# Tuning a minibinder against peptide deformylase

The target was peptide deformylase from *Lactobacillus helveticus*.

Target sequence: MILMKDIVRDGDPVLRQVAKPLTFPLSDHYKQLAEDMMEYLVNSQDPKIAEKHQLRAGVGLAAPQVGEGVQMAALLVPDDKGEIIFKEVYVNPEIVSESVRQACLSEGEGCLSVDKVINGYVPRPDKLTIHYYTVDGEEKTIRLKDYPAIVSSHEIDHLNGHLFYDRINKKEPFALKEDTVVIS

Starting binder: SEVEELFEIILEYFRINEPEMPESEVRRRFDQAIRDAGTDDPERIARAFAKRFGGNLGLAMLVFVLRARAQ

The two are predicted to dock like this:
Amino acid sequence: MILMKDIVRDGDPVLRQVAKPLTFPLSDHYKQLAEDMMEYLVNSQDPKIAEKHQLRAGVGLAAPQVGEGVQMAALLVPDDKGEIIFKEVYVNPEIVSESVRQACLSEGEGCLSVDKVINGYVPRPDKLTIHYYTVDGEEKTIRLKDYPAIVSSHEIDHLNGHLFYDRINKKEPFALKEDTVVIS
Amino acid sequence: SEVEELFEIILEYFRINEPEMPESEVRRRFDQAIRDAGTDDPERIARAFAKRFGGNLGLAMLVFVLRARAQ
Repeated sequence: MILMKDIVRDGDPVLRQVAKPLTFPLSDHYKQLAEDMMEYLVNSQDPKIAEKHQLRAGVGLAAPQVGEGVQMAALLVPDDKGEIIFKEVYVNPEIVSESVRQACLSEGEGCLSVDKVINGYVPRPDKLTIHYYTVDGEEKTIRLKDYPAIVSSHEIDHLNGHLFYDRINKKEPFALKEDTVVIS
Repeated sequence: SEVEELFEIILEYFRINEPEMPESEVRRRFDQAIRDAGTDDPERIARAFAKRFGGNLGLAMLVFVLRARAQ
């Protein structure tokens, strides 16, 4: 069971390295890692379990955040009724196209690996096409927009050694390009 | 009351996710959410809270609240 003590924090080199691609079939270790990462997200969204273990709520978790420098990330994205609208473990994901129109969350972003609040809009492509593999080695290409696309972009950034605040305008943290979609 | 039970759930979320925020500030925000909702319906209050004060994880907070009330 992954706990907050297992979450790597900003300053650790693993968060700034480019993660290694995985080969198939996945080892038992990497199959277990995928299950454990998704379990963290499920547990962090369950009020009793999150309170019991003091888990910060999360909708995405990348393998580097648990000390594993490999191209794997888990997503568990709910809607505003609590229904899961996107659940996946990405293996070797690649953004193969992205919209010119950008989007950001109205409240900025946070990260399990960043303990302090960092203010500013985090502009990302509003729409993405992502090529990836499942844990079982099935090849997929999907199109996402809005919140699931933002979460996917955030997690794939981790696999490329980027943290969310890298995308914040340093001079004007709340400046946005014209036509940027602000998602509440 | 259901409204005070809702406040305790929201406060628990903040103790885990934003522990530096004082309880008095969470209460102030909660009272504003009641005014925004214009009702004592706990779900409508929770949605108004998430919309105005959700922070970096506003949707995650709303889901936490909805699931806690269902438990």

Every structure and outcome below was predicted by computer, and binding was never measured.

## Helix 4 and the target's Ala57 loop

The first variant changed alanine 60 to leucine in binder helix 4, and it far outperformed the starting design in silico. Ala60 had only grazed target Ala57, whereas Leu60 lay against Ala57, Gly58 and Val59. The longer nonpolar side chain probably filled unused space along this loop, outweighing contacts lost by binder Asn56 and Leu59. This became the best design so far.

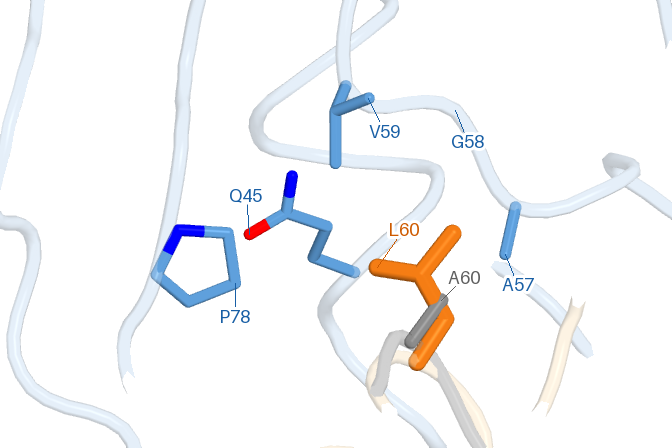
Alanine 60 to leucine beside target Ala57, Gly58 and Val59, with the old side chain gray, the new one orange and target residues blue. In every panel, a dashed line is a polar contact in that particular model; the text goes by what most predictions agree on, which may be fewer bonds.

## Around target Pro47, Glu51 and the Asp80 loop

With Leu60 kept, glutamate 12 to valine in helix 1 and phenylalanine 64 to valine in helix 4 together left predicted performance about level. Val12 still touched target Glu51, without the like-charge repulsion, and Val64 kept target Pro47 while adding Gln45. Binder Leu62 and Leu66 lost their contacts, so gains and losses may have cancelled. Neither mutation was retained.

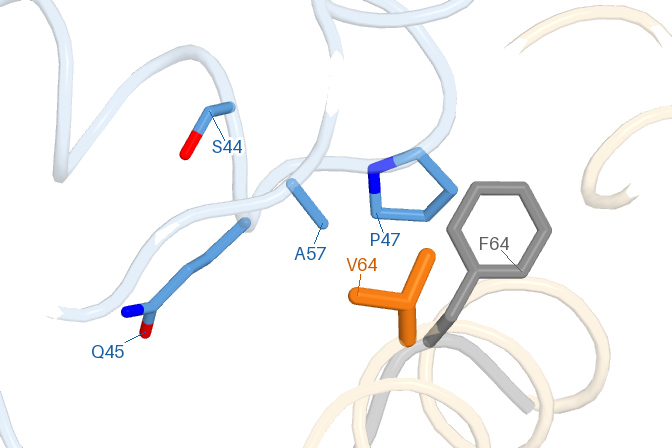
Phenylalanine 64 to valine near target Gln45 and Pro47.

Changing leucine 66 to aspartate, in helix 4, gave a variant that underperformed heavily in silico. Leu66 had rested against target Lys81, whose long carbon chain can partner a nonpolar group. Despite its opposite charge, Asp66 found no stable partner, and binder Leu62 lost target Asp80. Nonpolar contact seemed more useful here than a possible charge pair.

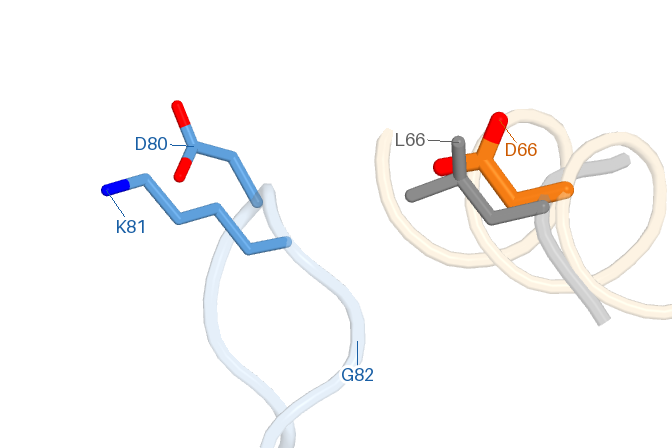
Leucine 66 to aspartate beside target Asp80, Lys81 and Gly82.

The next variant combined isoleucine 16 to tyrosine in helix 1 with leucine 59 to tryptophan in helix 4. It underperformed by a wide margin in silico. Ile16 had touched target Glu51 and Gln54, and Leu59 target Asp80 and Tyr147. The mutated binder could not be placed reliably, so its contacts were unknown. Either larger ring might have crowded the interface.

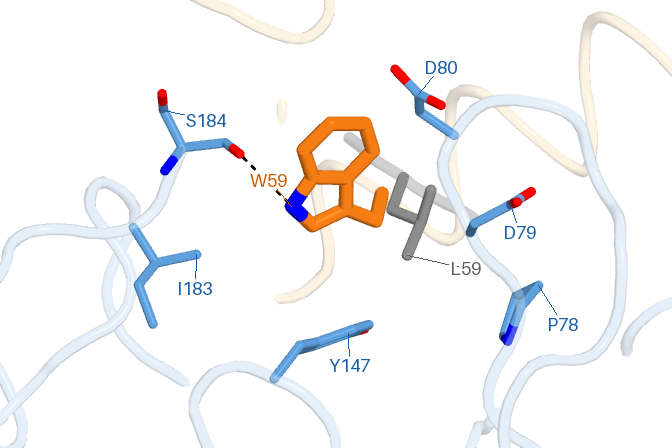
Leucine 59 to tryptophan among target Pro78, Asp79, Asp80 and Tyr147.

Glutamate 12 to isoleucine, paired with leucine 59 to glutamate, also greatly underperformed in silico. Ile12 stayed against target Glu51, but Glu59 only brushed its neighbours. Placing a negative charge beside target Asp79 and Asp80, while giving up leucine's packing, was a plausible cause, although the mutations were not tested separately.

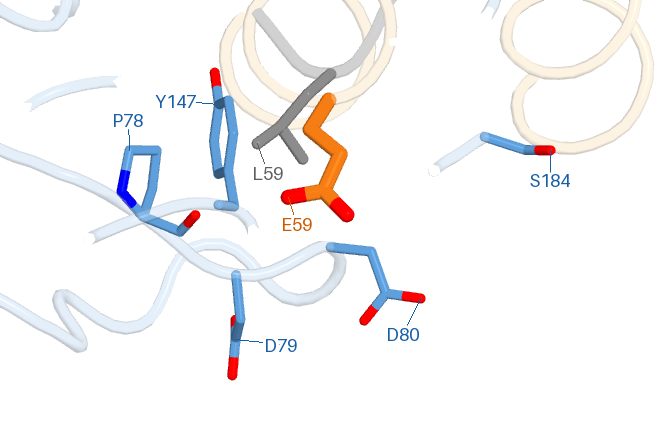
Leucine 59 to glutamate near target Asp79, Asp80 and Tyr147.

Alone, glutamate 12 to tyrosine severely underperformed the best design so far in silico. Tyr12 kept the contact with target Glu51 and removed the like-charge pairing, so the contacts did not explain the drop. Leu60 remained the only mutation carried forward.

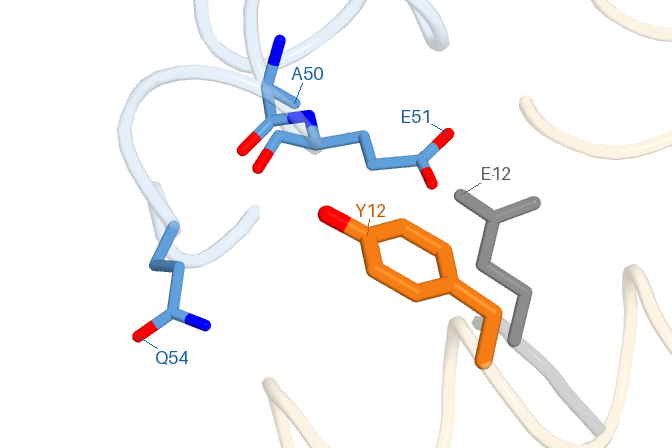
Glutamate 12 to tyrosine beside target Ala50, Glu51 and Gln54.

## Target Glu51, the Tyr147 surface and Lys81

Glutamate 12 to arginine came with asparagine 56 to phenylalanine in helix 4, and the pair outperformed the best design so far in silico. Arg12 replaced the repulsion from target Glu51 with a salt bridge, a close pairing of opposite charges. Asn56 had skimmed target Glu107 and Gly108, while Phe56 settled against Val59, Leu105, Tyr147 and Val151, a largely hydrophobic cluster suited to an aromatic ring. Binder Leu59 also regained target Asp79. Either mutation could have supplied the gain, and both joined Leu60 in the new best design so far.

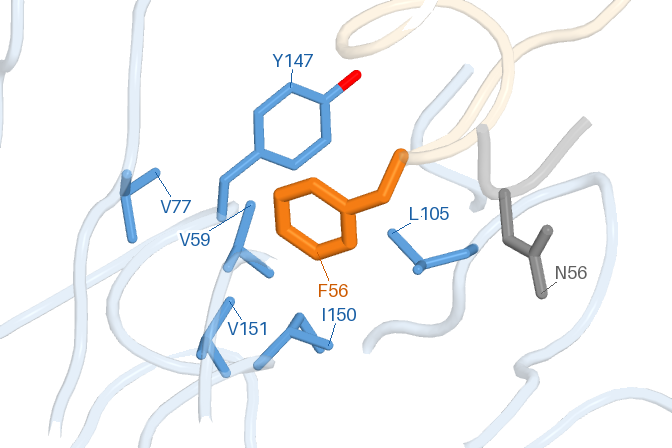
Asparagine 56 to phenylalanine among target Val59, Leu105, Tyr147 and Val151, with the old binder laid onto the new pose.

A variant carrying arginine 12 to lysine and leucine 66 to tyrosine underperformed that design in silico. Lys12 preserved the salt bridge to target Glu51, and Tyr66 still met target Lys81. Elsewhere, binder Ile16 gained target Leu55, but binder Arg47 lost its hydrogen bond to the target Asp80 backbone, and binder Leu59 and Leu62 lost Pro78 and Asp80, respectively. The cost may have been indirect, through a looser fit along that stretch of the target.

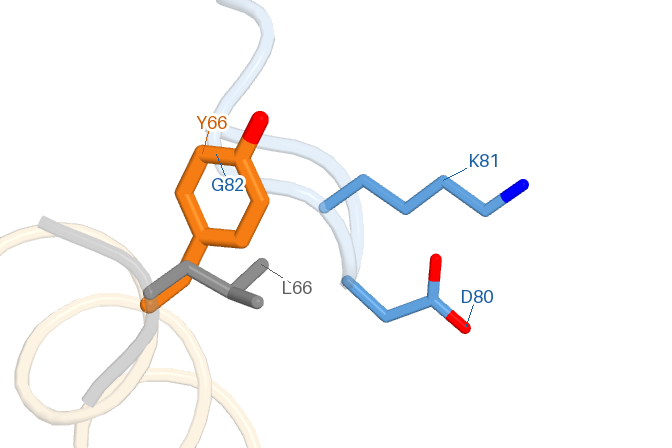
Leucine 66 to tyrosine beside target Asp80, Lys81 and Gly82.

## The target loops at Glu107, Gly82 and Ala57

Mutating arginine 52 to glutamate in helix 3 made little difference in silico. Both side chains only grazed target Glu107, probably too weakly for the charge reversal to matter. Arg52 stayed.

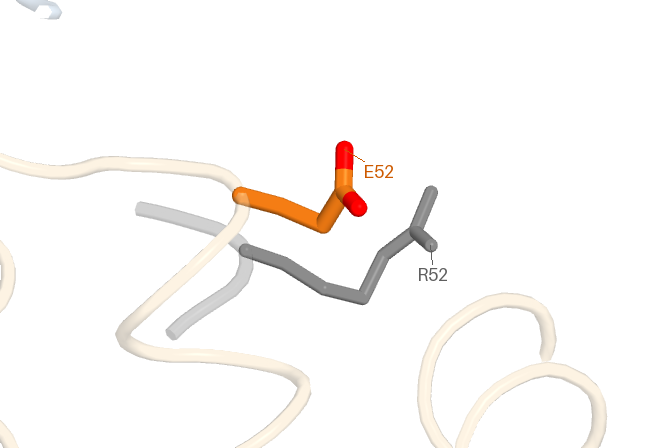
Arginine 52 to glutamate, with no target residue near enough to draw.

Phenylalanine 56 to lysine and valine 63 to tyrosine, both in helix 4, together underperformed sharply in silico. Lys56 left the hydrophobic cluster and made only glancing contact with target Glu107 and Gly110. Val63 had touched target Pro78 and Gly82; Tyr63 gained a hydrogen bond to the Gly82 backbone but lost Pro78. Binder Arg67 gained a salt bridge to target Asp46, while binder Arg47 lost its bridge to Asp80. The new polar bonds apparently could not repay these losses.

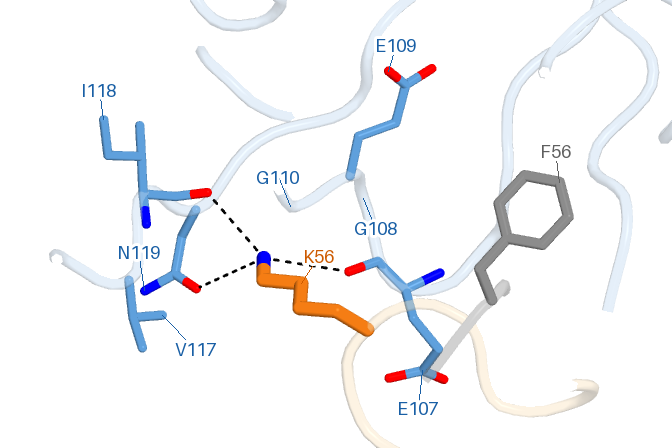
Phenylalanine 56 to lysine near target Glu107 and Gly110, with the old binder superimposed on the new pose.

When asparagine 17 was changed to aspartate in helix 1, the variant underperformed in silico. Both residues hydrogen-bonded to the backbone of target Ala57, and Asp17 added contact with target Arg56. The contacts offered no clear explanation, though partly shielding a charge from water generally costs more than shielding a neutral amide.

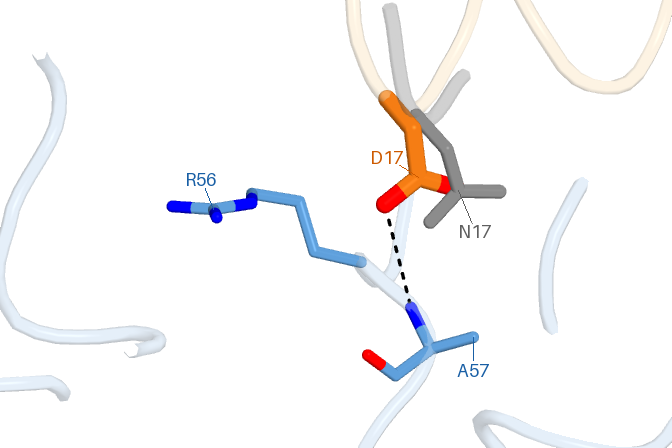
Asparagine 17 to aspartate beside target Arg56 and Ala57.

## Target Gln45, Pro47 and the stretch from Pro78 to Gly82

Arginine 47 to asparagine in helix 3, together with phenylalanine 64 to isoleucine, far underperformed the best design so far in silico. Arg47 had held target Asp80 through a salt bridge and a backbone hydrogen bond, whereas the shorter, neutral Asn47 made no lasting contact. Ile64 kept target Pro47 and added Gln45, as Val64 had in the earlier level result. That made losing Arg47 the likelier cause, without isolating it.

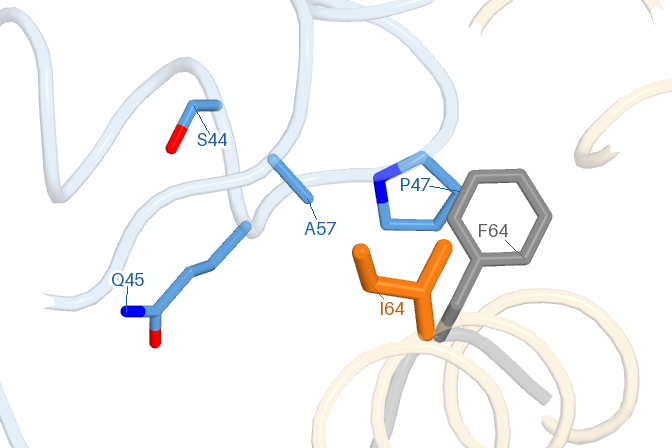
Phenylalanine 64 to isoleucine near target Gln45 and Pro47.

Phenylalanine 64 to isoleucine was then paired with arginine 67 to tyrosine, also in helix 4. In silico, the variant underperformed heavily. Ile64 made the same contacts as before. Tyr67 remained against target Pro47 but lost arginine's hydrogen bonds to the backbones of target Gln45 and Gly82. Arginine's several donor groups had linked separate parts of the target, and losing that link probably mattered, although contacts also shifted at binder Arg12, Arg47 and Phe56.

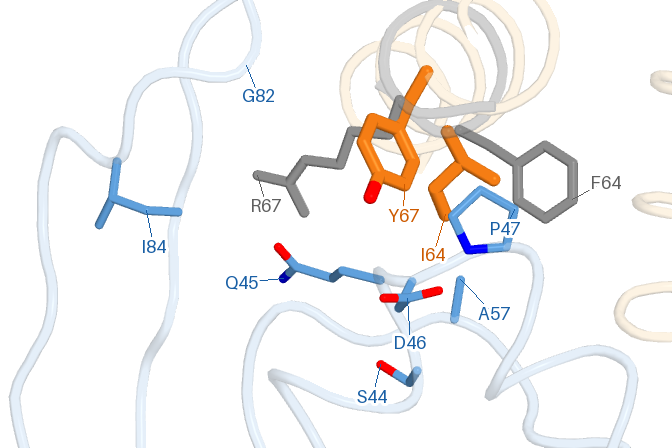
Arginine 67 to tyrosine and phenylalanine 64 to isoleucine near target Gln45, Pro47 and Gly82.

With valine 63 to phenylalanine and phenylalanine 64 to leucine, the binder again underperformed by a large margin in silico. Leu64 touched target Gln45 and Pro47, while Phe63 kept Gly82 but lost Pro78. Binder Leu59 also lost Pro78, and binder Phe56 lost Tyr147. A ring at position 63 may have been too bulky to let the helix sit closely.

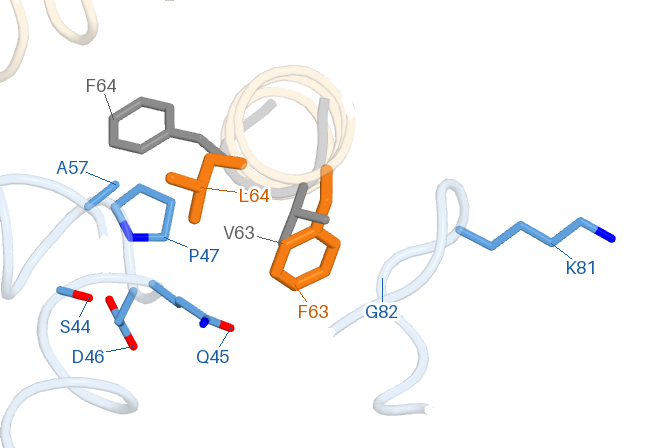
Valine 63 to phenylalanine and phenylalanine 64 to leucine near target Gln45, Pro47 and Gly82.

Another helix 4 pair, valine 63 to tyrosine and alanine 68 to valine, strongly underperformed in silico. Tyr63 again lost target Pro78, and Val68 only brushed target Pro47, where alanine had fitted closely. Binder Arg12, Leu62 and Leu66 lost packing too. Every aromatic replacement of Val63 had fared poorly, suggesting a size limit, but each had come with a second mutation.

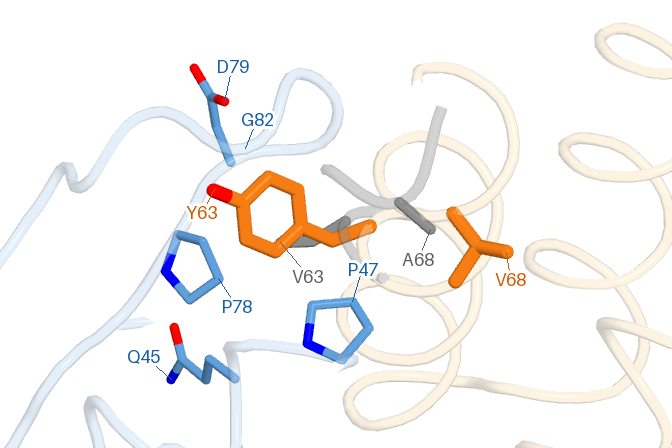
Valine 63 to tyrosine and alanine 68 to valine near target Pro47, Pro78 and Gly82.

Combining arginine 12 to tyrosine with arginine 67 to proline produced a variant that severely underperformed in silico, and its position on the target was uncertain. Tyrosine could not supply the salt bridge to target Glu51, nor proline the hydrogen bonds to target Gln45 and Gly82. Proline may also have distorted helix 4.

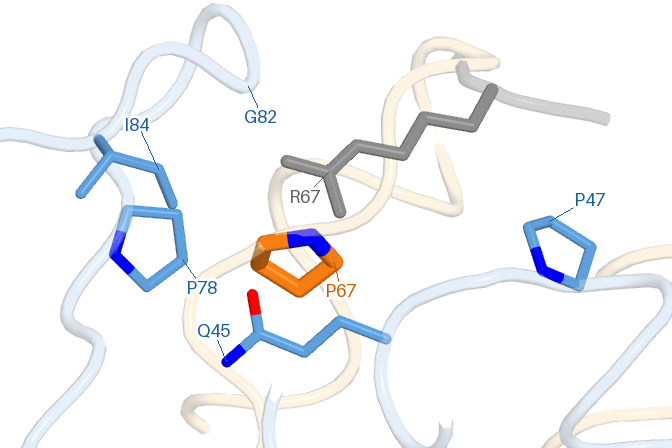
Arginine 67 to proline near target Gln45, Pro47 and Gly82, with the variant laid onto the earlier design's pose.

## The whole interface

The best design overall carried alanine 60 to leucine, glutamate 12 to arginine and asparagine 56 to phenylalanine. It far outperformed the start in silico, with a confidently predicted interface.

Final binder: SEVEELFEIILRYFRINEPEMPESEVRRRFDQAIRDAGTDDPERIARAFAKRFGGFLGLLMLVFVLRARAQ

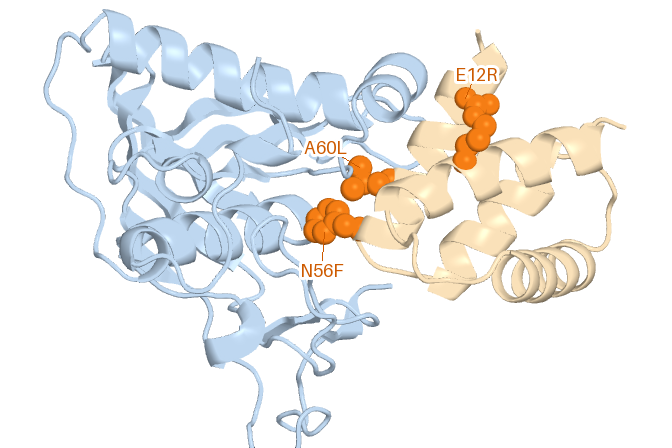
The final complex, with the target pale blue, the binder pale orange and side chains that differ from the start as orange spheres.

The predictions favored a nonpolar face on binder helix 4. Leucine at 60, against target Ala57 to Val59, had the clearest support, because it was introduced alone. Around it lay phenylalanine at 56 for the target's hydrophobic cluster, leucine at 59 beside Tyr147, compact valine at 63 against Pro78, and leucine at 66 against Lys81.

For polar contacts, the predictions favored binder Arg12 opposite target Glu51, neutral Asn17 at the Ala57 backbone, Arg47 at Asp80, and Arg67 spanning the Gln45 and Gly82 backbones. They disfavored aspartate at binder positions 17 and 66 and tyrosine at 12. Less certainly, since the evidence came from paired mutations, they argued against charges at 56 and 59, large rings at 59 and 63, and replacing Arg47 or Arg67.